Biochemist: The target is a DUF4288 domain-containing protein from Actinomycetes.

Target sequence: MNWYGVRCVFEWAASGGRSYEERITLWQASSADDAIARAEAEAETYATETGVAYLGLAQSYRLGGDGVPGAGAEVFSLLRDSTLEPDAYLDAYFDSRTERQQR

Starting minibinder: MRYRFYFARVRVRNLETGEEFPAIGLALVPEGADYLEALRRGLTEQDDAEVEILEVLDVRVQAVEAQ

This is the structural model for those sequences.
Amino acid sequence: MNWYGVRCVFEWAASGGRSYEERITLWQASSADDAIARAEAEAETYATETGVAYLGLAQSYRLGGDGVPGAGAEVFSLLRDSTLEPDAYLDAYFDSRTERQQR
Amino acid sequence: MRYRFYFARVRVRNLETGEEFPAIGLALVPEGADYLEALRRGLTEQDDAEVEILEVLDVRVQAVEAQ
């Protein structure tokens, strides 16, 4: 079991334009795929409760450090205004050779 | 216990191949601890190869309470 951070992306629609949220949650999991599965379940719940759209892309990273965070804790959120369509946004900002990605 | 979570874009070098590339690293460390070594260890574990951090391109930090 290892700790992973999983970055999920959501689309926020507003009358003034489109924004994207990059949200990172932490999971102790047996694999990157396991961490992604747990994070995506949480992402669907979050999207429903908040009224935003989960874009279906999650990227996992092995967490460095010696802390023991709580499962499913949100540790990071970034909102970015963008005119890009969802697929173009993901291509522009979700690119790393060292992460695991569902798609 | 108080922690700091780091989300960082870094330039790294794979010490086994000499290849240099950008990467994203995550670290959670107690407040006051060295986050760069934690980032390096996480990237080493993810890449299954020793890496050296050459440059921090961007870093974002959030305070975290242990749960």

Structural biologist: All structures and binding effects here are computed rather than measured, and may be mistaken.

Biochemist: Is predicted binding impaired by changing the binder's glutamine 62 to asparagine?

Structural biologist: No, it's preserved. Gln62, in the third strand, rests against the target's Phe76 and hydrogen-bonds to the backbone of Ser77. The shorter asparagine gives up both but bonds to the backbone of Val75, which may compensate. With nothing gained, the starting design remains the running best.

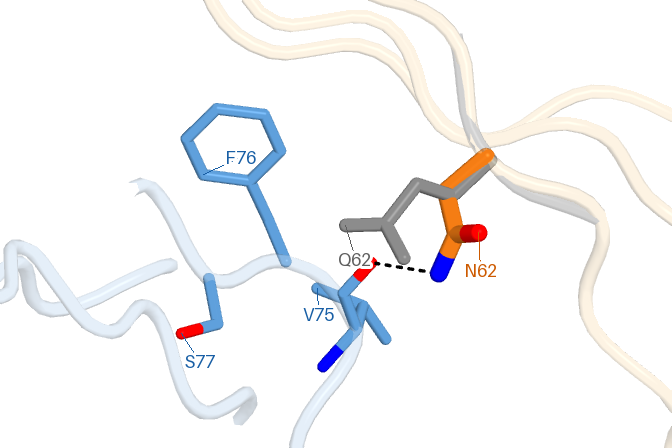
Glutamine 62 to asparagine, with the old side chain in gray, the new one in orange, and the target's Val75, Phe76 and Ser77 in blue. In every panel, a dashed line is a polar contact in that particular model; the discussion ignores those that don't recur across predictions.

Biochemist: Weaker or stronger: the binder with glutamine 46 to arginine?

Structural biologist: Weaker, by prediction. From the binder's helix, Gln46 lies against the target's Tyr61 and Arg62 and hydrogen-bonds to the Arg62 backbone. Arginine instead finds a hydrogen bond with Thr98 and a salt bridge with Glu99. Those loop contacts apparently don't make up for leaving the target's strand, so glutamine stays.

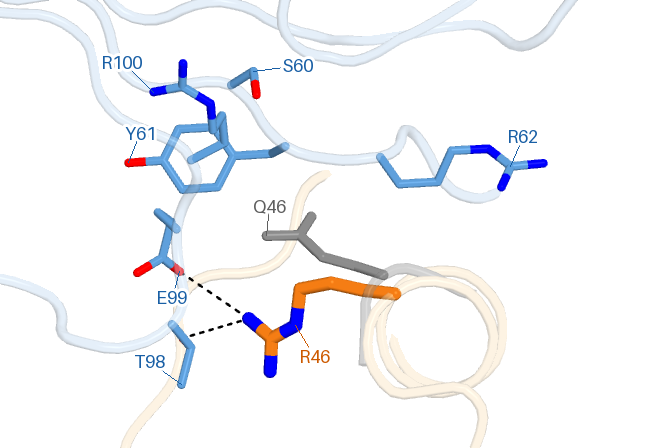
Glutamine 46 to arginine, with the target's Tyr61, Arg62, Thr98 and Glu99.

Biochemist: After alanine 23 to asparagine, how well does this binder bind?

Structural biologist: About as well as before, the prediction says. In the second strand, Ala23 only grazes the target's Ser96 and Thr98, and asparagine only grazes Arg100. Neither seems to contribute much, and the edit is set aside.

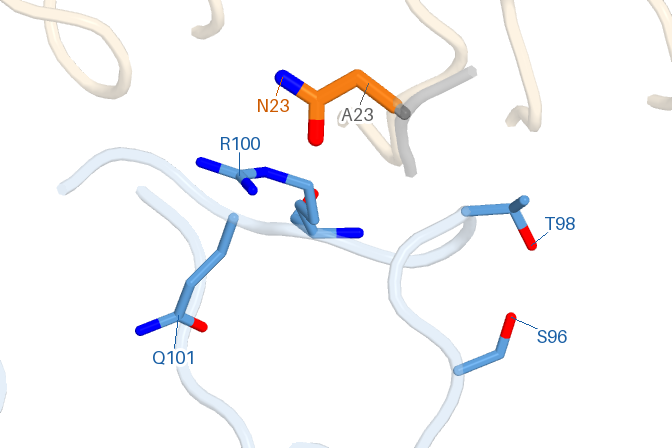
Alanine 23 to asparagine, with the target's Ser96, Thr98 and Arg100.

Biochemist: Does glycine 42 to tyrosine impair binding in the model?

Structural biologist: Yes, severely. Gly42 sits in the helix, just brushing the target's Arg62 and Gly64. With tyrosine, the binder can't be placed reliably, so the new contacts are unknown. Having no side chain may be what lets the helix come so close, and glycine stays.

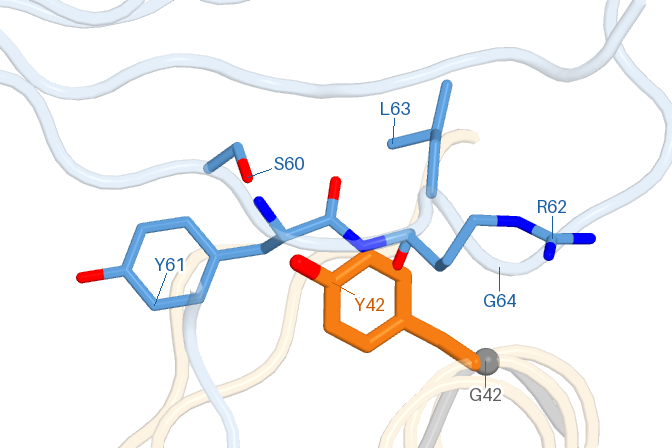
Glycine 42 to tyrosine, laid onto the earlier design's pose, with the target's Arg62 and Gly64.

Biochemist: Is the binder weaker or stronger with phenylalanine 5 to leucine?

Structural biologist: It's predicted to be stronger, and becomes the running best. In the first strand, Phe5 contacts the target's Ile24, Leu63, Val75 and Phe76; leucine keeps just Val75 and Phe76. Elsewhere, the binder's Phe7 now reaches the target's Tyr61, while its Gln46 stops packing against Arg62 and its Val64 leaves Val75. Perhaps a smaller hydrophobic group lets its neighbours settle better, though the contacts alone don't explain the gain.

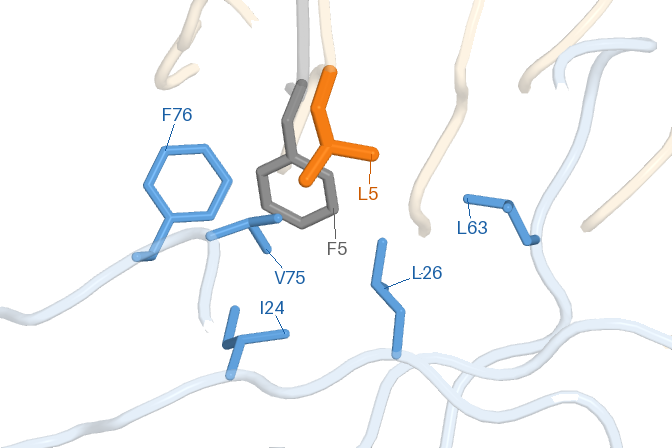
Phenylalanine 5 to leucine, with the target's Ile24, Leu63, Val75 and Phe76.

Biochemist: With leucine 5 in place, how well does it bind after phenylalanine 7 to asparagine?

Structural biologist: Probably less well than before, going by the model. This first-strand ring lies against the target's Arg7, Ile24, Tyr61 and Phe76. Asparagine loses Tyr61 and hardly reaches the others. A small polar amide presumably can't cover such a broad, mostly hydrophobic patch, so phenylalanine is retained.

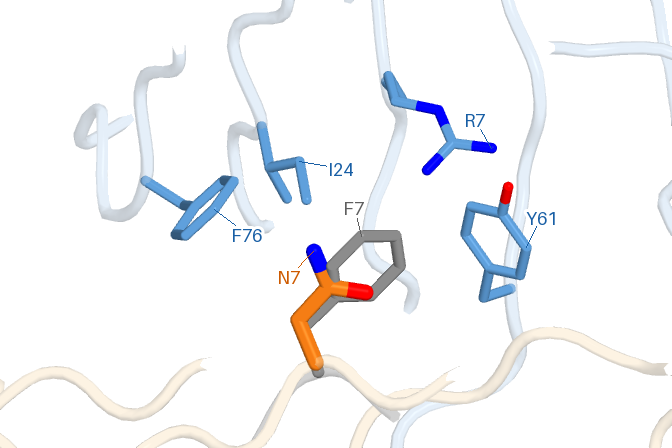
Phenylalanine 7 to asparagine, with the target's Arg7, Ile24, Tyr61 and Phe76.

Biochemist: Is binding impaired by the binder's isoleucine 24 to arginine?

Structural biologist: Yes, the predicted loss is large, and no trustworthy complex emerges. The isoleucine, in the second strand, nestles against the target's Tyr61 and Glu99. A long, positively charged side chain may fit badly there, especially with the target's Arg7 nearby, but that is an inference. The edit is dropped.

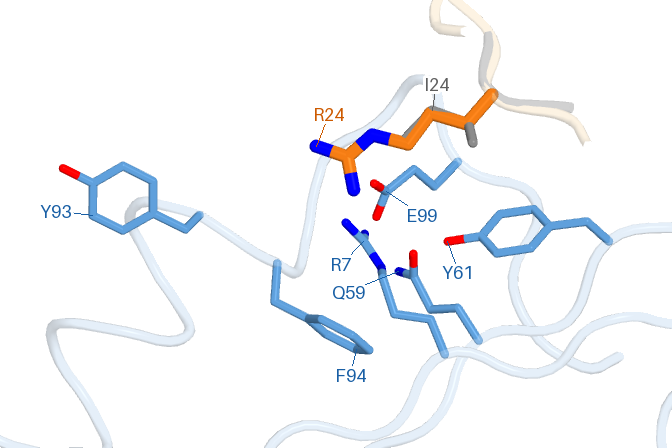
Isoleucine 24 to arginine, laid onto the earlier design's pose, with the target's Arg7, Tyr61 and Glu99.

Biochemist: Weaker or stronger with leucine 28 to phenylalanine?

Structural biologist: Weaker, as modelled. Leu28, in the second strand, meets the target's loop at Leu63, Gly67 and Pro69, and makes a backbone hydrogen bond with Gly64. Phenylalanine keeps all that and adds Val68, so lost contacts can't be the reason. The ring may simply sit less comfortably against the loop. Leucine stays.

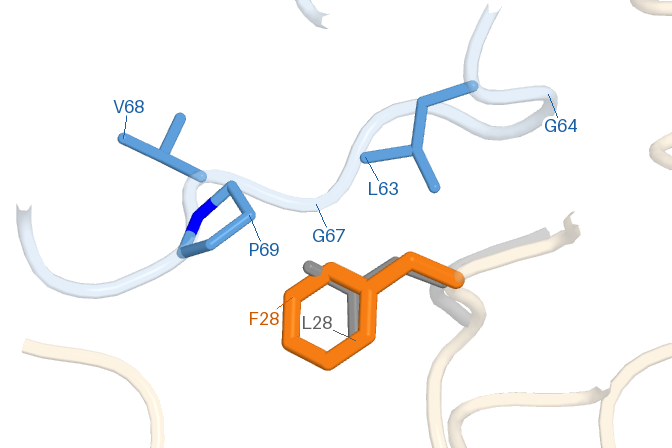
Leucine 28 to phenylalanine, with the target's Leu63, Gly64, Gly67, Val68 and Pro69.

Biochemist: And after the binder's leucine 26 to phenylalanine, how well does it bind?

Structural biologist: Far less well, according to the prediction, which finds no convincing way to seat it. This second-strand leucine fits against the target's Gly5 and Leu63, while its backbone hydrogen-bonds to that of Gly64. A wide, rigid ring could prevent the two backbones from meeting. The running best is unchanged.

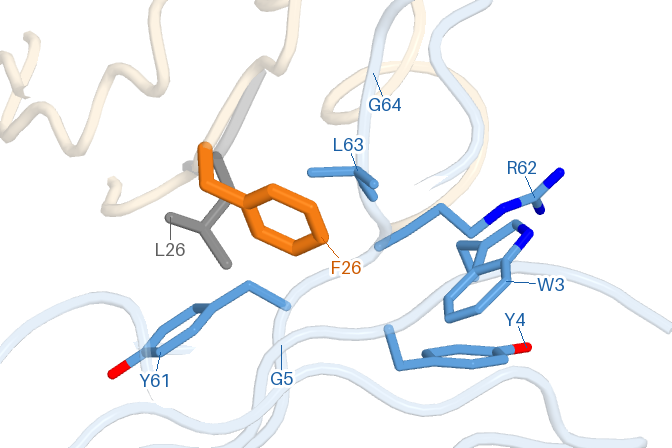
Leucine 26 to phenylalanine, laid onto the earlier design's pose, with the target's Gly5, Leu63 and Gly64.

Biochemist: Does predicted binding suffer from proline 22 to glycine?

Structural biologist: No, it's preserved. Pro22, in the second strand, leans on the target's Thr98 and hydrogen-bonds to it through the backbone. Glycine loses both interactions and merely skims Glu99, which suggests that this hold on the loop is dispensable. There's no benefit either, so proline stays.

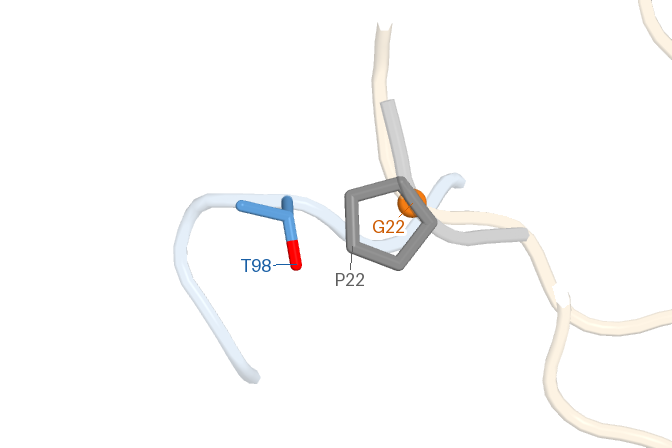
Proline 22 to glycine, with the target's Thr98.

Biochemist: Weaker or stronger: the design with aspartate 47 to glutamate?

Structural biologist: Neither, in the prediction. Asp47, in the helix, lies against the target's Arg100 and forms a salt bridge with it. Glutamate has the same charge but loses that pairing, coming only into light contact with Arg97 and Thr98. Salt bridges at an interface's edge often add little because water competes, which may apply here. Aspartate remains.

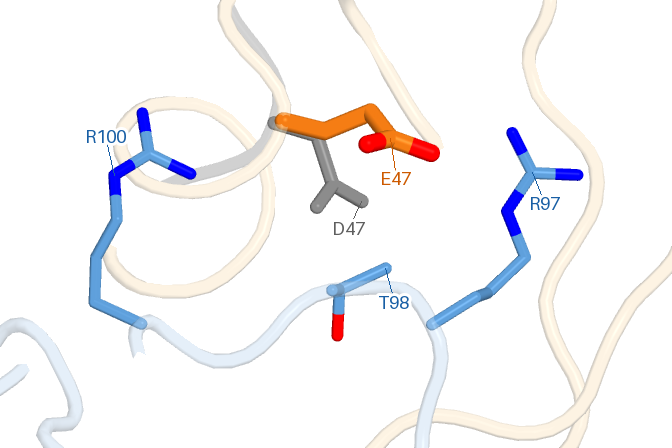
Aspartate 47 to glutamate, with the target's Arg97, Thr98 and Arg100.

Biochemist: How well does it bind after phenylalanine 21 to tyrosine?

Structural biologist: It's expected to bind about as well as before. In the running best, this second-strand ring rests on the target's Arg100; tyrosine rests on Arg97. Either ring can lie along an arginine side chain, and the hydroxyl brings no evident advantage, so the edit isn't kept.

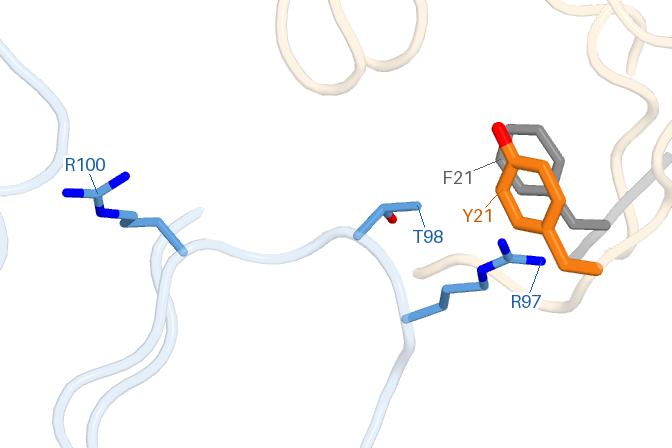
Phenylalanine 21 to tyrosine, with the target's Arg97 and Arg100.

Biochemist: Is binding impaired by alanine 38 to isoleucine?

Structural biologist: Yes, heavily, the model says. Ala38, in the helix, sits just within reach of the target's Gly64 and Gly65. Isoleucine presses against Gly64, and the binder's Gln46 gains a hydrogen bond to Thr98. But the binder's Phe7 and Arg60 both come off the target's Phe76, and its Gln62 loses a bond it was making to the Val75 backbone. The extra bulk seems to lever the binder away from that patch. Alanine stays.

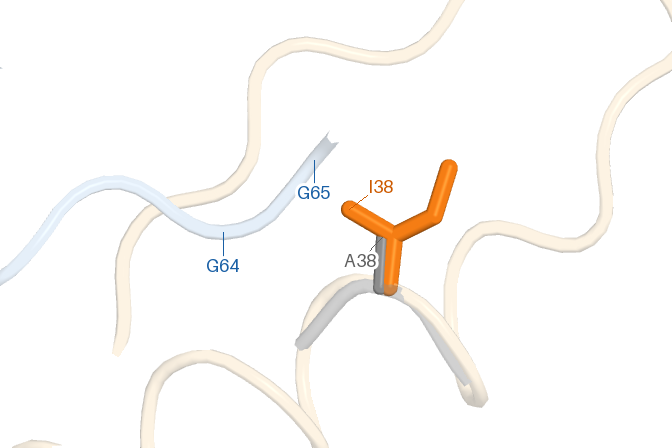
Alanine 38 to isoleucine, with the old binder laid onto the new pose and the target's Gly64 and Gly65.

Biochemist: Does glutamate 65 to alanine leave it weaker or stronger?

Structural biologist: Neither, as computed. Glu65, in the third strand, has only glancing contact with the target's Pro69 and Gly70. Alanine makes a backbone hydrogen bond with Gly70, and the binder's Leu28 makes one with Gly67. The contacts don't show why these bring no gain, and the edit isn't adopted.

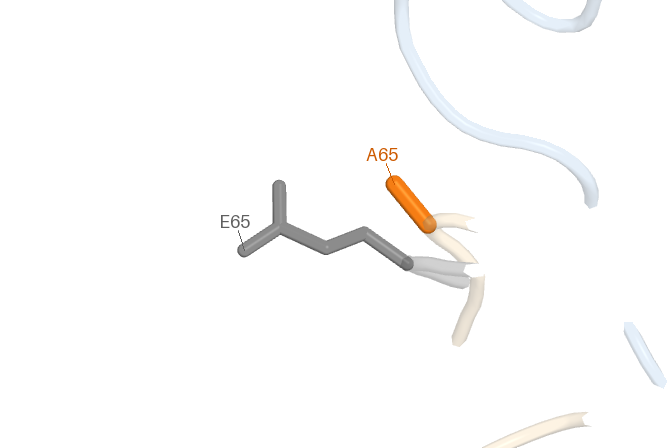
Glutamate 65 to alanine, with no target residue close enough to be drawn.

Biochemist: After arginine 60 to serine, how does the binder do?

Structural biologist: Probably about as well as before, on the prediction. Arg60, in the third strand, lies across the target's Phe76 and Leu78, but is close to the positive Arg80. Serine keeps only Phe76. Less packing and less repulsion may cancel out, and arginine is left in place.

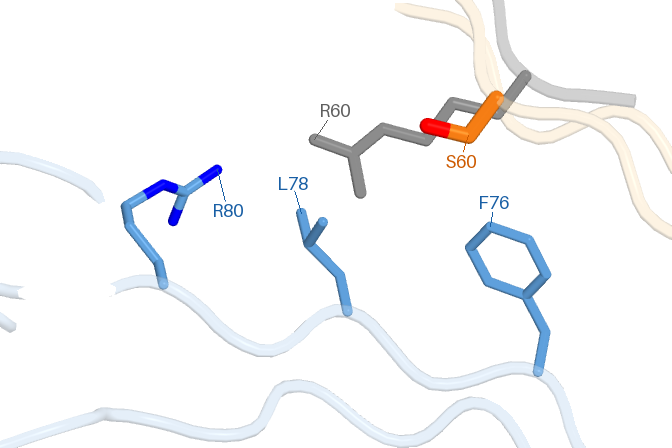
Arginine 60 to serine, with the target's Phe76, Leu78 and Arg80.

Biochemist: Is predicted binding impaired by the binder's isoleucine 24 to histidine?

Structural biologist: Not at all; it's enhanced. Where isoleucine touches the target's Tyr61 and Glu99, histidine keeps Tyr61, packs against Arg7 and Asp95, and hydrogen-bonds to Asp95 through both side chain and backbone. A compact, polar, largely uncharged ring seems to suit this mixed surface in a way that arginine doesn't. Histidine 24 joins leucine 5 in the running best.

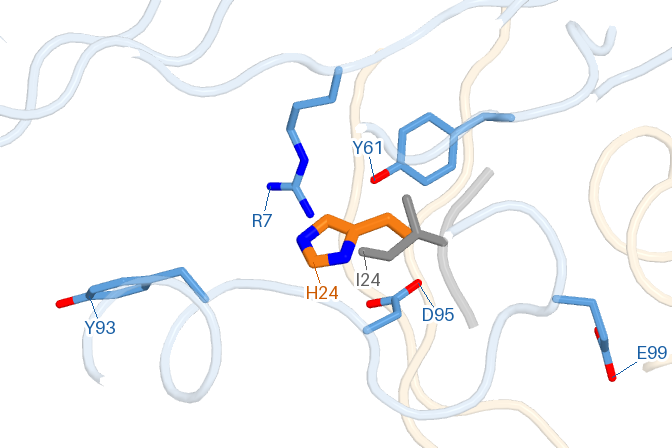
Isoleucine 24 to histidine, with the target's Arg7, Tyr61, Asp95 and Glu99.

Biochemist: Weaker or stronger: that binder with alanine 27 to isoleucine?

Structural biologist: Much weaker, by prediction, with no dependable placement on the target. Ala27 only brushes the target's Leu63 and Gly64, but lies between the second-strand residues that bond to the Gly64 backbone. A branched side chain might crowd that pairing or disturb the binder's own fold. Alanine is retained.

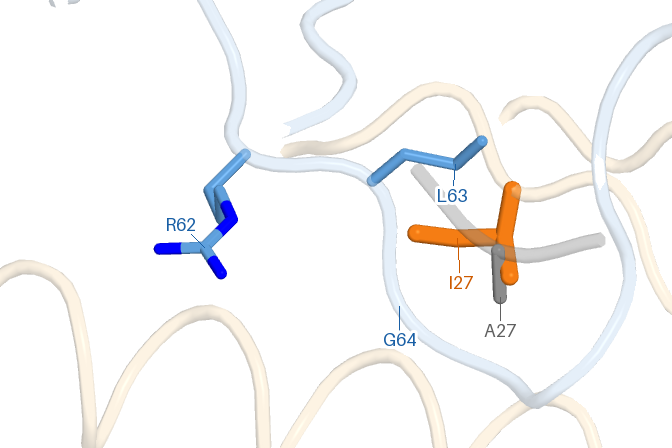
Alanine 27 to isoleucine, laid onto the earlier design's pose, with the target's Leu63 and Gly64.

Biochemist: After the binder's leucine 26 to methionine, how well does it bind?

Structural biologist: Probably better than before, the model indicates. In the running best, this leucine packs only against the target's Leu63. Methionine trades that for the target's Gly5, Ile24, Tyr61 and Phe76, and keeps the backbone bond with Gly64. Its slim, flexible chain can plausibly thread into a space that phenylalanine can't. The edit is carried forward.

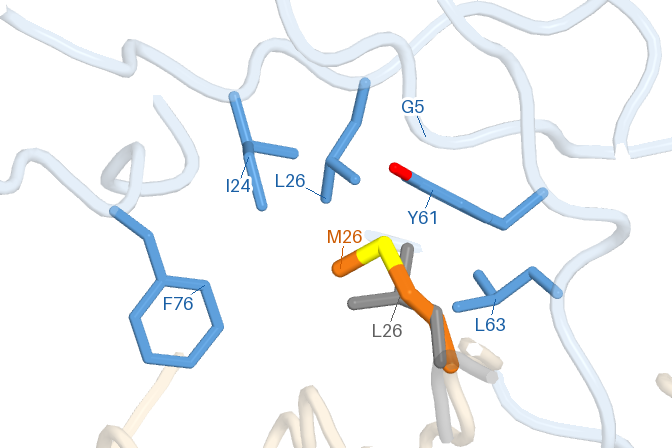
Leucine 26 to methionine, with the target's Gly5, Ile24, Tyr61, Leu63 and Phe76.

Biochemist: Which design is best overall?

Structural biologist: The one combining phenylalanine 5 to leucine, isoleucine 24 to histidine and leucine 26 to methionine. It is predicted to bind far better than the starting design, with a confidently modelled interface.

Final sequence: MRYRLYFARVRVRNLETGEEFPAHGMALVPEGADYLEALRRGLTEQDDAEVEILEVLDVRVQAVEAQ

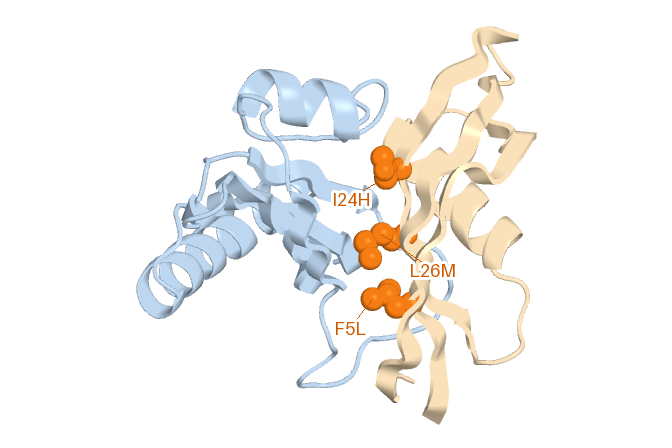
The whole final complex, with the target in pale blue, the binder in pale orange, and the side chains that differ from the start as orange spheres.

Biochemist: So what does this target want from a binder?

Structural biologist: The predictions favor well-fitted hydrophobic cover over the target's Ile24, Tyr61 and Phe76: leucine at binder position 5, a large ring at 7 and flexible methionine at 26. They favor leucine at 28, with the backbones of 26 and 28 bonded to the target's Gly64. Position 24 does best with histidine, which both packs on Tyr61 and bonds to Asp95, and 46 with glutamine, reaching the Arg62 backbone.

They disfavor bulk at binder positions 27, 38 and 42, where small residues approach the target around Gly64, along with phenylalanine at 26 or 28, arginine at 24 or 46, and a small polar side chain at 7. Positions 21, 22, 23, 47, 60, 62 and 65 each tolerate the edit tried, without a predicted gain.